Interviewer: The starting design is an 84-residue minibinder against the sulfhydryl oxidase of Crocodylidpoxvirus.

Target: MDPRYWGRGFWALIFALIYKYRHDVEACKQRVRNVVELMPCFECREHALEAMTDNNVMSSKDVNYVFYFFVGLHNALERDGSPRVISLERVTPPLER

Starting binder: DDDEEFDKEILEGIIAIILFKAKKEAGDDDDDEEEIVELAKEAAKAAKNIEEAIEKVDEIAEKFGLPTELVDKLAEKVIKKIGQ

The predicted pose of the binder on its target:
């Protein structure tokens, strides 16, 4: 199944949960991992879980790190020049002073 | 991009995940994904909470011939996973 059909909603949910739980990094990490485990595409799900493991997402104590990890994962799944690529210069991380 | 209602986007995501998981598990190869996405967006705009969104999932699933018992089981799974 082409992720274009469910991906917009999936990423919206991921980022909304990161912002909602930005003050509780342990809840944040568990909620977004649960959403990754719900991906309809098996290969997509395996790739995302492997990336989370390789980047030690679940051991992070920094919700901004979790946010930037998912920005990077999102962008890695887009093609170069895609209008959906998120500019790191234009995003506001969930915790700024 | 001009809409900042995270709750609508959360509800859209929940609806889409349930419907497309059900479509995959039912082996439904019909070429109707774009129609399902548009109805998920409209349902998310109308729903005020997760419970209303799940009710609208059943309406959409029935329209596209997705098995209601499968959809209900997946909806329960999704709600538990998101709430944990």
């Amino acid at each position: 199944m082409d992720p274009r059909y469910w991906g917009r909603g999936f990423w919206a949910l991921i980022f909304a949960l990161i912002y909602k739980y930005r003050h509780d990094v342990e809840a944040c990490k568990q909620r977004v991992r649960n959403v990754v485990e719900l991906m309809p595409c098996f290969e997509c799900r395996e790739h995302a879980l492997e990336a989370m493991t390789d980047n030690n997402v679940m051991s992070s104590k920094d919700v901004n790190y979790v946010f930037y990890f998912f920005v990077g994962l999102h962008n890695a799944l887009e093609r170069d020049g895609s209008p959906r690529v998120i500019s790191l210069e234009r995003v506001t991380p969930p915790l700024e002073r | 991009d001009d809409d900042e209602e995270f709750d609508k986007e959360i509800l859209e995501g929940i609806i889409a995940i349930i419907l497309f998981k059900a479509k995959k598990e039912a082996g439904d190869d019909d070429d109707d994904e774009e129609e399902i996405v548009e109805l998920a967006k409209e349902a998310a705009k109308a729903a005020k909470n997760i419970e209303e969104a799940i009710e609208k999932v059943d309406e959409i699933a029935e329209k596209f011939g997705l098995p209601t018992e499968l959809v209900d089981k997946l909806a329960e799974k999704v709600i538990k996973k998101i709430g944990q």

How does it sit?

Designer: Every structure and outcome here is a computed prediction, with no laboratory measurement behind it. Binder helix 1 lays Phe6 and Ile10 against target Ala16, and Phe20 among target Met1, Tyr5, Trp6 and Pro40. Helix 2 covers target Tyr5, while helix 4 meets target Leu38 and forms a salt bridge from Lys81 to target Glu37. Each variant mutates the best binder so far, the incumbent, and is compared with it.

Interviewer: What does Glu12→Arg/Val37→Thr do to binding?

Designer: Predicted binding is essentially unaltered, so the starting design stays. Position 12 trades a salt bridge with target Arg8 for a like-charge encounter. On helix 2, Thr37 keeps the contact with target Tyr5 and adds a hydrogen bond to its backbone, which may compensate.

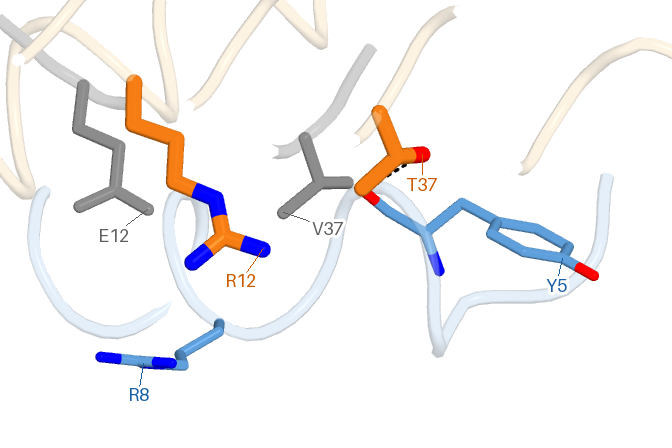
Glu12→Arg/Val37→Thr near target Tyr5 and Arg8, with old side chains gray, new ones orange and target residues blue. Only one of the repeated predictions is pictured each time, with dashes for its possible hydrogen bonds; the discussion ignores those that don't recur across predictions.

Interviewer: Is Ile14→Phe expected to enhance or reduce affinity?

Designer: It is expected to reduce it sharply, and is dropped. Ile14, on helix 1, only grazes target Leu13, yet with phenylalanine no reliable binding arrangement emerges. There may be no room for the ring.

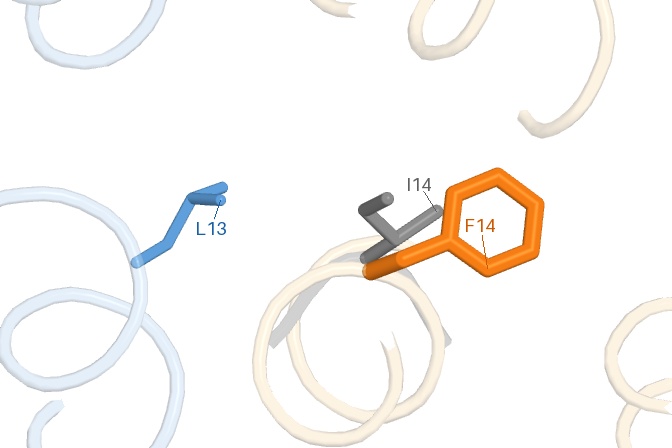
Ile14→Phe beside target Leu13.

Interviewer: Is Ile82→Tyr beneficial, detrimental or neutral?

Designer: Strongly detrimental in the prediction, so isoleucine stays. On helix 4, it rests against target Leu13 and makes a backbone hydrogen bond to target Arg31. The tyrosine variant cannot be placed with confidence, perhaps because its large, polar-tipped ring fits poorly.

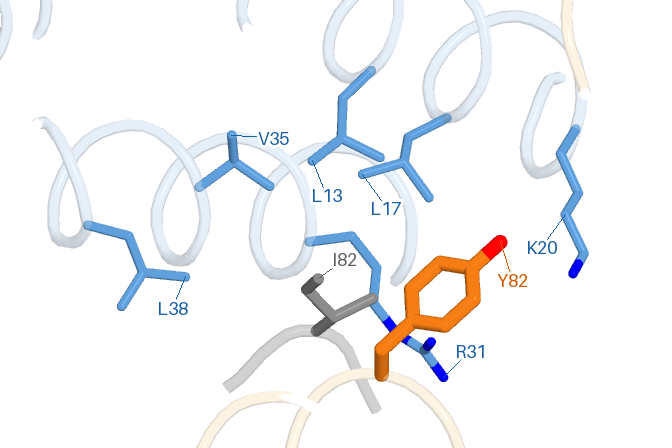
Ile82→Tyr laid onto the earlier pose, near target Leu13, Leu17, Arg31 and Leu38.

Interviewer: Does Glu9→Asn/Lys41→Arg impair binding?

Designer: No, predicted binding improves, and this becomes the incumbent. On helix 1, Asn9 settles against target Ala12, which glutamate only brushed. On helix 2, Arg41 lies against target Arg8 despite their shared charge. Binder Lys77 also gains target Leu38, while Phe6 loses target Ala16. A neutral amide may suit the nonpolar alanine better, but neither mutation can claim the credit alone.

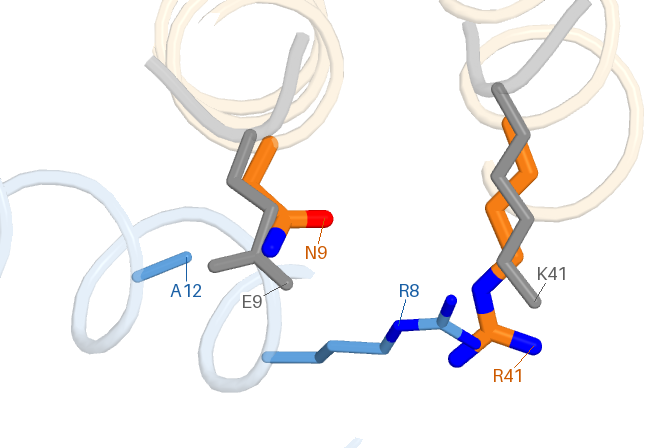
Glu9→Asn/Lys41→Arg with target Arg8 and Ala12.

Interviewer: With Phe20→Trp/Gln84→Tyr, would binding suffer?

Designer: Yes, predicted binding suffers badly, and the incumbent stays. Phe20 fits among target Met1, Tyr5, Trp6 and Pro40, but tryptophan keeps only Pro40, and the binder shifts. At the binder's tail, Tyr84 loses the backbone hydrogen bond to target Arg31. The indole may be too large, though either mutation could contribute.

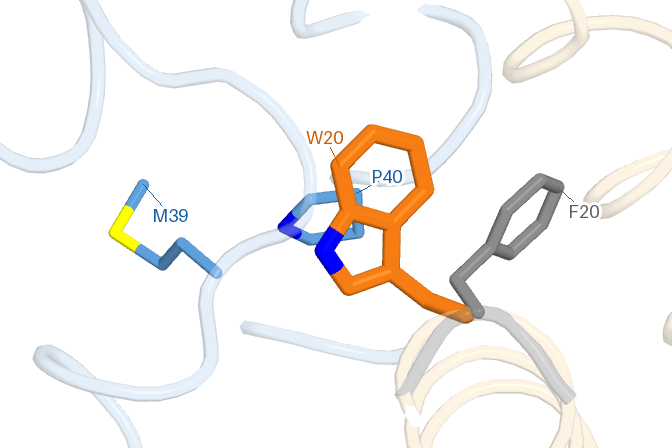
Phe20→Trp near target Met39 and Pro40, with the old binder laid onto the new pose.

Interviewer: Does Lys23→Arg/Glu34→Pro make the association less stable?

Designer: Yes, much less stable as modelled, so neither is kept. Arg23 largely loses lysine's contact with target Met1. Pro34 gives up a faint contact with target Tyr5, and neighbouring binder Glu33 loses that ring too. Proline lacks a backbone amide hydrogen and may distort helix 2.

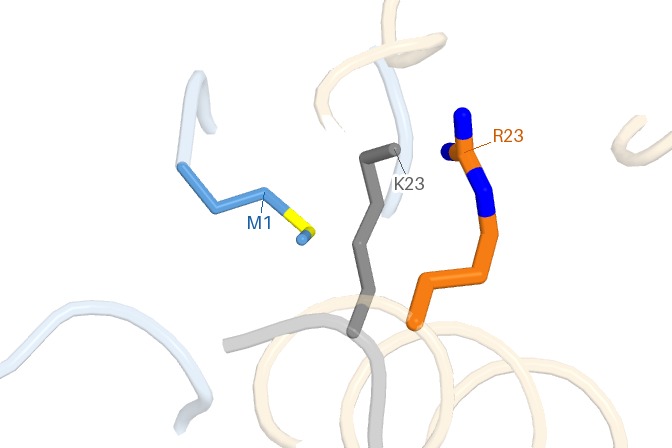
Lys23→Arg beside target Met1.

Interviewer: What is the consequence of Ala16→Val?

Designer: Enhanced predicted binding, making it the incumbent. On helix 1, alanine hardly reaches target Trp6, whereas valine sits against target Gly9. Glycine has no side chain, so valine plausibly fills the hollow it leaves. Binder Glu12 also gains that glycine, and Ile82 moves from target Leu13 to Leu38.

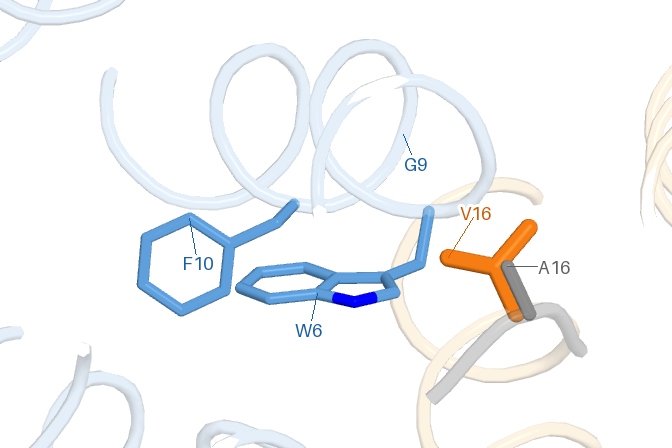
Ala16→Val facing target Trp6, Gly9 and Phe10.

Interviewer: Should Asn9→Leu/Lys21→Ala raise or lower affinity?

Designer: It is expected to lower it greatly, and is set aside. Leu9 extends from target Ala12 to Ala16, but Ala21 surrenders most of lysine's contact with target Leu38 and Pro40. Lysine's long hydrocarbon stem may be worth more than any relief from the nearby charge of target Arg45.

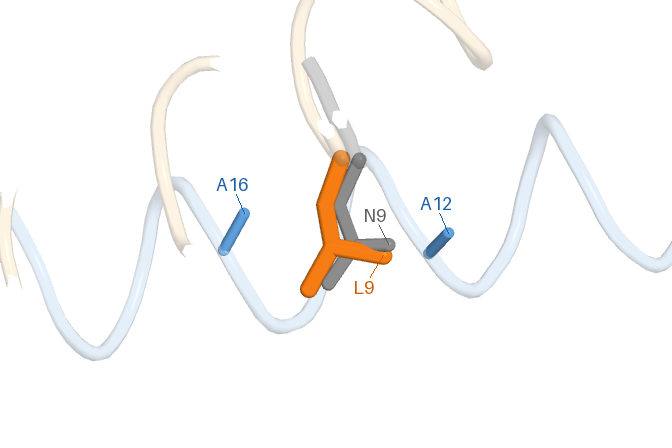
Asn9→Leu with target Ala12 and Ala16.

Interviewer: How would you label Ile10→Val/Lys23→Arg?

Designer: Highly detrimental to predicted binding, so the incumbent stands. Val10 keeps target Leu13 and adds Ala12, but Arg23 again loosens the contact with target Met1. Binder Glu12 and Val16 both leave target Gly9. Both variants with Arg23 fare poorly, which casts suspicion on it without isolating it.

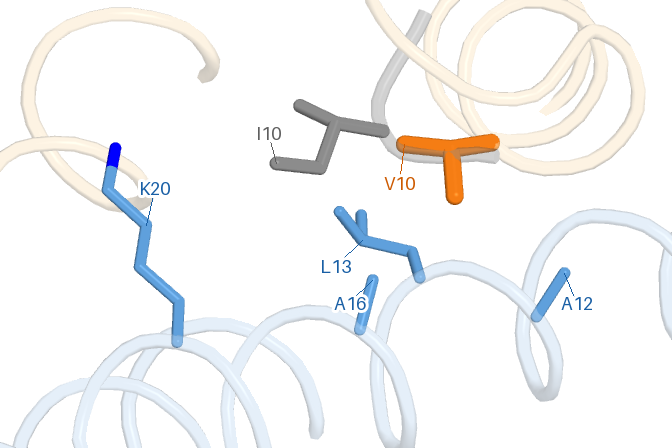
Ile10→Val among target Ala12, Leu13, Ala16 and Lys20.

Interviewer: Is binding impaired by Ile14→Gly/Lys81→Ile?

Designer: No, predicted binding is left about intact, and the incumbent stays. Position 14 still only skims target Leu13. Ile81 gives up the salt bridge to target Glu37 and lies against target Arg31, Asn34 and Val35. Contact with target Leu38 passes from binder Val78 and Ile82 to Ile17 and Lys77, so gains may offset losses.

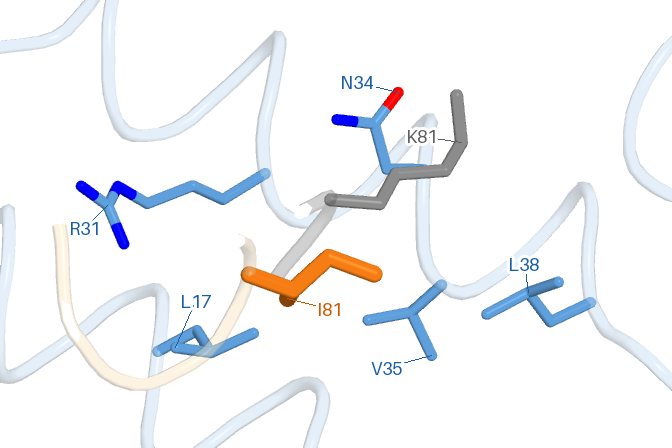
Lys81→Ile near target Arg31, Asn34, Val35 and Leu38, with the old binder laid onto the new pose.

Interviewer: Would binding suffer under Phe20→Ile/Arg41→Lys?

Designer: Yes, severely in the prediction, so both are discarded. Ile20 retains target Met1, Trp6 and Pro40 but loses Tyr5, while Lys41 still meets target Arg8. That suggests phenylalanine's ring matters in this aromatic corner, though the return to lysine may also cost something.

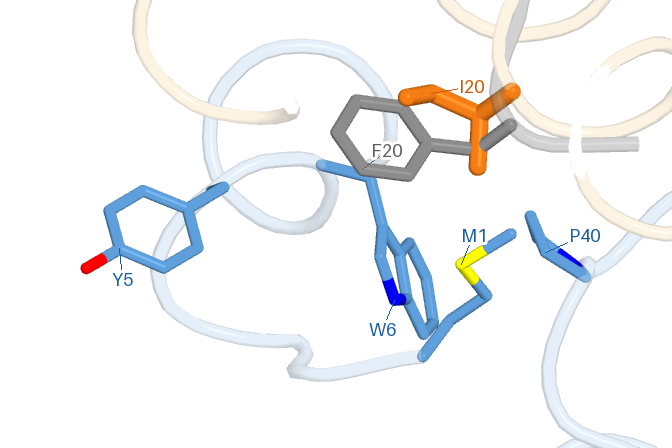
Phe20→Ile among target Met1, Tyr5, Trp6 and Pro40.

Interviewer: Does Arg41→Lys/Lys81→Phe destabilize the complex?

Designer: Yes, the modelled association is far less stable, and the incumbent remains. Lys41 stays near the charge of target Arg8 without nestling against it. Phe81 keeps target Asn34 and Leu38 but cannot form the salt bridge with Glu37. Either loss could matter.

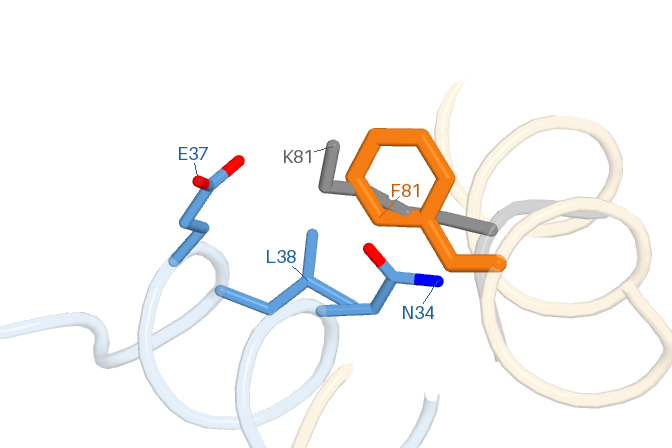
Lys81→Phe with target Asn34, Glu37 and Leu38.

Interviewer: How does Glu12→Asn affect binding?

Designer: Predicted binding is about unaltered, so Glu12 stays. Asparagine makes only glancing contact with target Gly9, where glutamate rested, and binder Arg41 eases off target Arg8. Position 12 apparently does not need its negative charge.

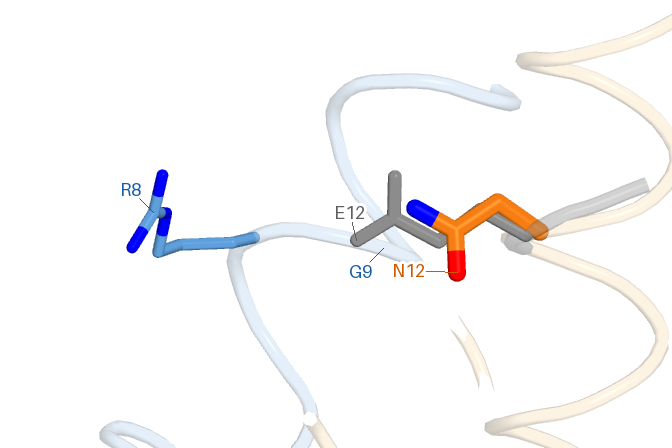
Glu12→Asn beside target Arg8 and Gly9.

Interviewer: Is Phe6→Leu/Val37→Ala expected to enhance or reduce affinity?

Designer: It is expected to enhance it, and becomes the incumbent. Leu6 keeps the contacts phenylalanine has by now with target Ala16 and Tyr19, and adds target Lys20, which also forms a salt bridge with binder Asp7. Ala37 still touches target Tyr5, and binder Lys24 gains target Met1. The smaller side chains may let the helices seat more closely, though their effects cannot be separated.

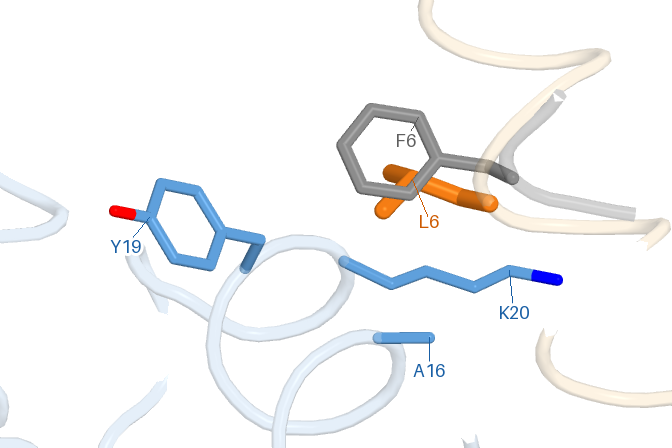
Phe6→Leu with target Ala16, Tyr19 and Lys20.

Interviewer: Beneficial, detrimental or neutral for Lys81→Val/Gln84→Glu?

Designer: Very detrimental as computed, so neither carries forward. Val81 holds target Asn34 and Leu38 but loses the Glu37 salt bridge, and binder Val78 and Ile82 come away from target Leu38. Position 84 merely exchanges faint contacts. Unlike the Ile81 variant, this one may gain too little in return.

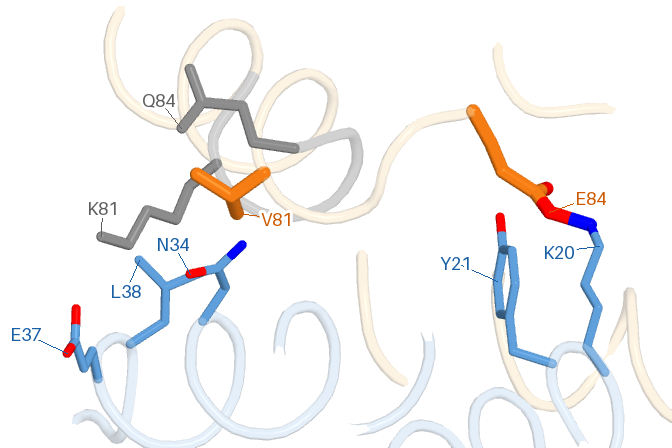
Lys81→Val/Gln84→Glu near target Lys20, Tyr21, Asn34, Glu37 and Leu38.

Interviewer: Does Asn49→Ser/Ile82→Val impair binding?

Designer: No, modelled binding is much the same, and the incumbent stays. Position 49 lies in a loop with no lasting target contact either way. Val82 trades target Leu38 and the backbone hydrogen bond to Arg31 for target Leu13 and Leu17, apparently an even exchange on this hydrophobic surface.

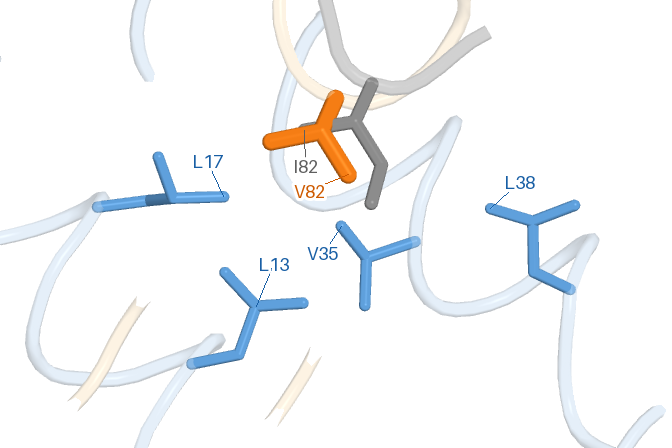
Ile82→Val among target Leu13, Leu17, Val35 and Leu38.

Interviewer: If Asp7→Asn/Val16→Ile were made, would binding suffer?

Designer: Yes, a large loss is predicted, so both are dropped. Neutral Asn7 loses the salt bridge to target Lys20. Ile16 meets target Trp6 instead of Gly9, and binder Ile17 loses target Phe10. The missing charge, the extra bulk or both could be responsible.

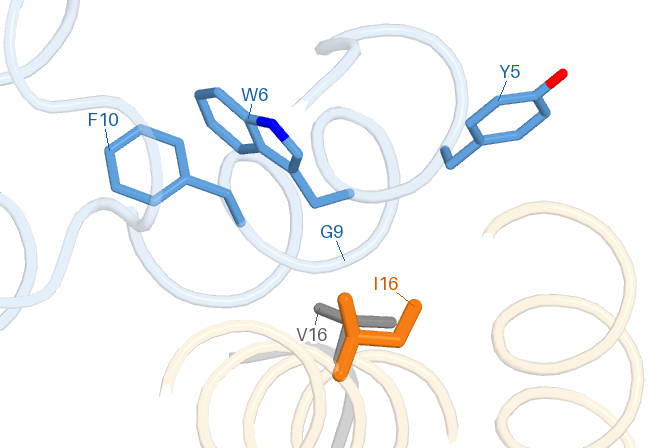
Val16→Ile near target Tyr5, Trp6, Gly9 and Phe10.

Interviewer: Is the association less stable with Val16→Asn/Glu76→Lys?

Designer: Yes, far less stable in the prediction, and the incumbent holds. Asn16 still meets target Gly9, and position 76, on helix 4, has no persistent target contact before or after. Beyond binder Ile17 losing target Phe10, the contacts explain little. Burying a polar amide in valine's place may be costly.

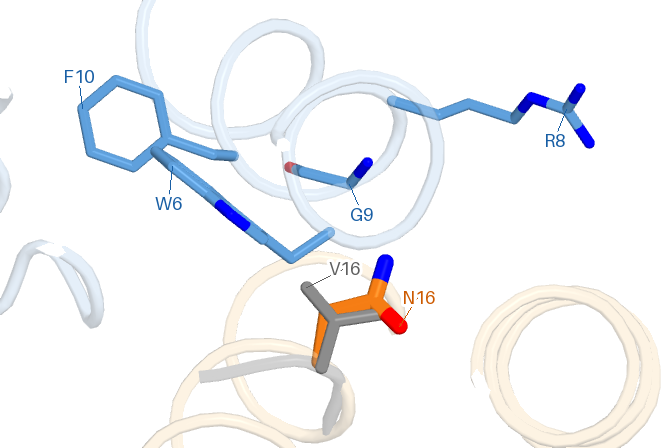
Val16→Asn near target Trp6, Arg8, Gly9 and Phe10.

Interviewer: What does Leu6→Phe/Arg41→Lys do to binding?

Designer: Predicted binding is reduced, so the incumbent stays. Leucine's contacts with target Ala16, Tyr19 and Lys20 disappear, along with binder Asp7's salt bridge, while Lys41 still touches target Arg8. This points toward position 6, although phenylalanine does reach the target in earlier designs and is not the only change here.

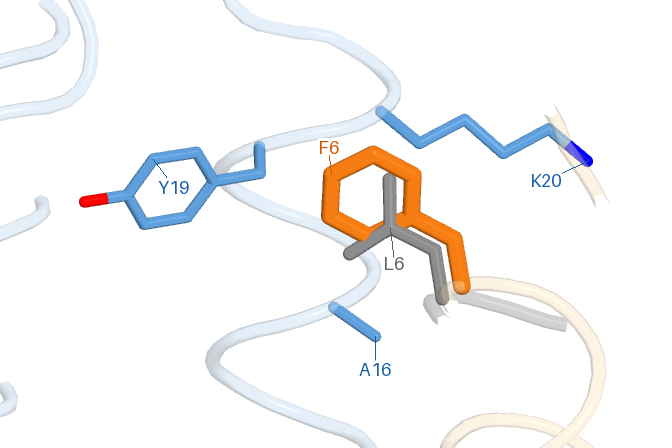
Leu6→Phe with target Ala16, Tyr19 and Lys20.

Interviewer: Which design comes out best overall?

Designer: The one carrying Phe6→Leu/Glu9→Asn/Ala16→Val/Val37→Ala/Lys41→Arg. Its predicted binding is far better than the starting design's, and its interface is modelled with confidence.

Final binder: DDDEELDKNILEGIIVIILFKAKKEAGDDDDDEEEIAELAREAAKAAKNIEEAIEKVDEIAEKFGLPTELVDKLAEKVIKKIGQ

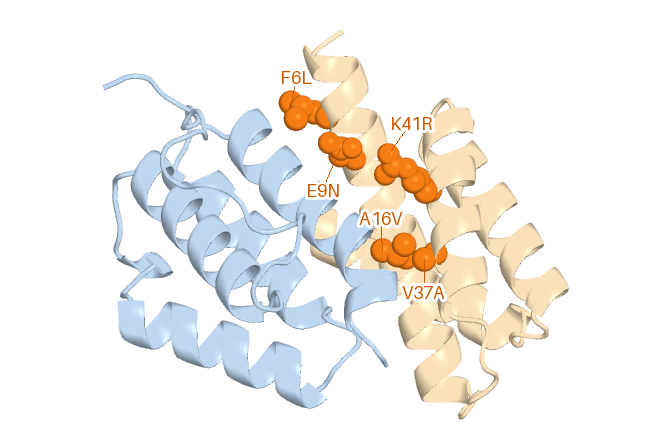
The final complex, with the target pale blue, the binder pale orange and side chains that differ from the start as orange spheres.

Interviewer: What does this target want from a binder?

Designer: The predictions favor closely fitted hydrophobic side chains along helix 1. Leu6 and Ile10 cover the stretch from target Leu13 to Lys20, Ile17 meets target Phe10, and Phe20 sits among target Met1, Tyr5, Trp6 and Pro40. The clearest single gain is a compact, branched valine at position 16, over target Gly9.

Around that core, they favor an acidic Asp7 facing target Lys20, a neutral Asn9 by target Ala12, and the long stems of Lys21 against target Leu38 and Pro40 and Lys23 against target Met1. Helix 2 offers a small Ala37 to target Tyr5 and Arg41 to target Arg8. Helix 4 does well with isoleucine or valine at 82 and with Lys81 facing target Glu37, though new hydrophobic contacts can apparently replace that salt bridge. Most of these preferences come from paired mutations and remain tentative.

The predictions argue most directly against large aromatic rings at binder positions 14 and 82. With less certainty, they also disfavor replacing Phe20, trimming Lys21, putting proline in helix 2, or giving position 16 a side chain larger or more polar than valine.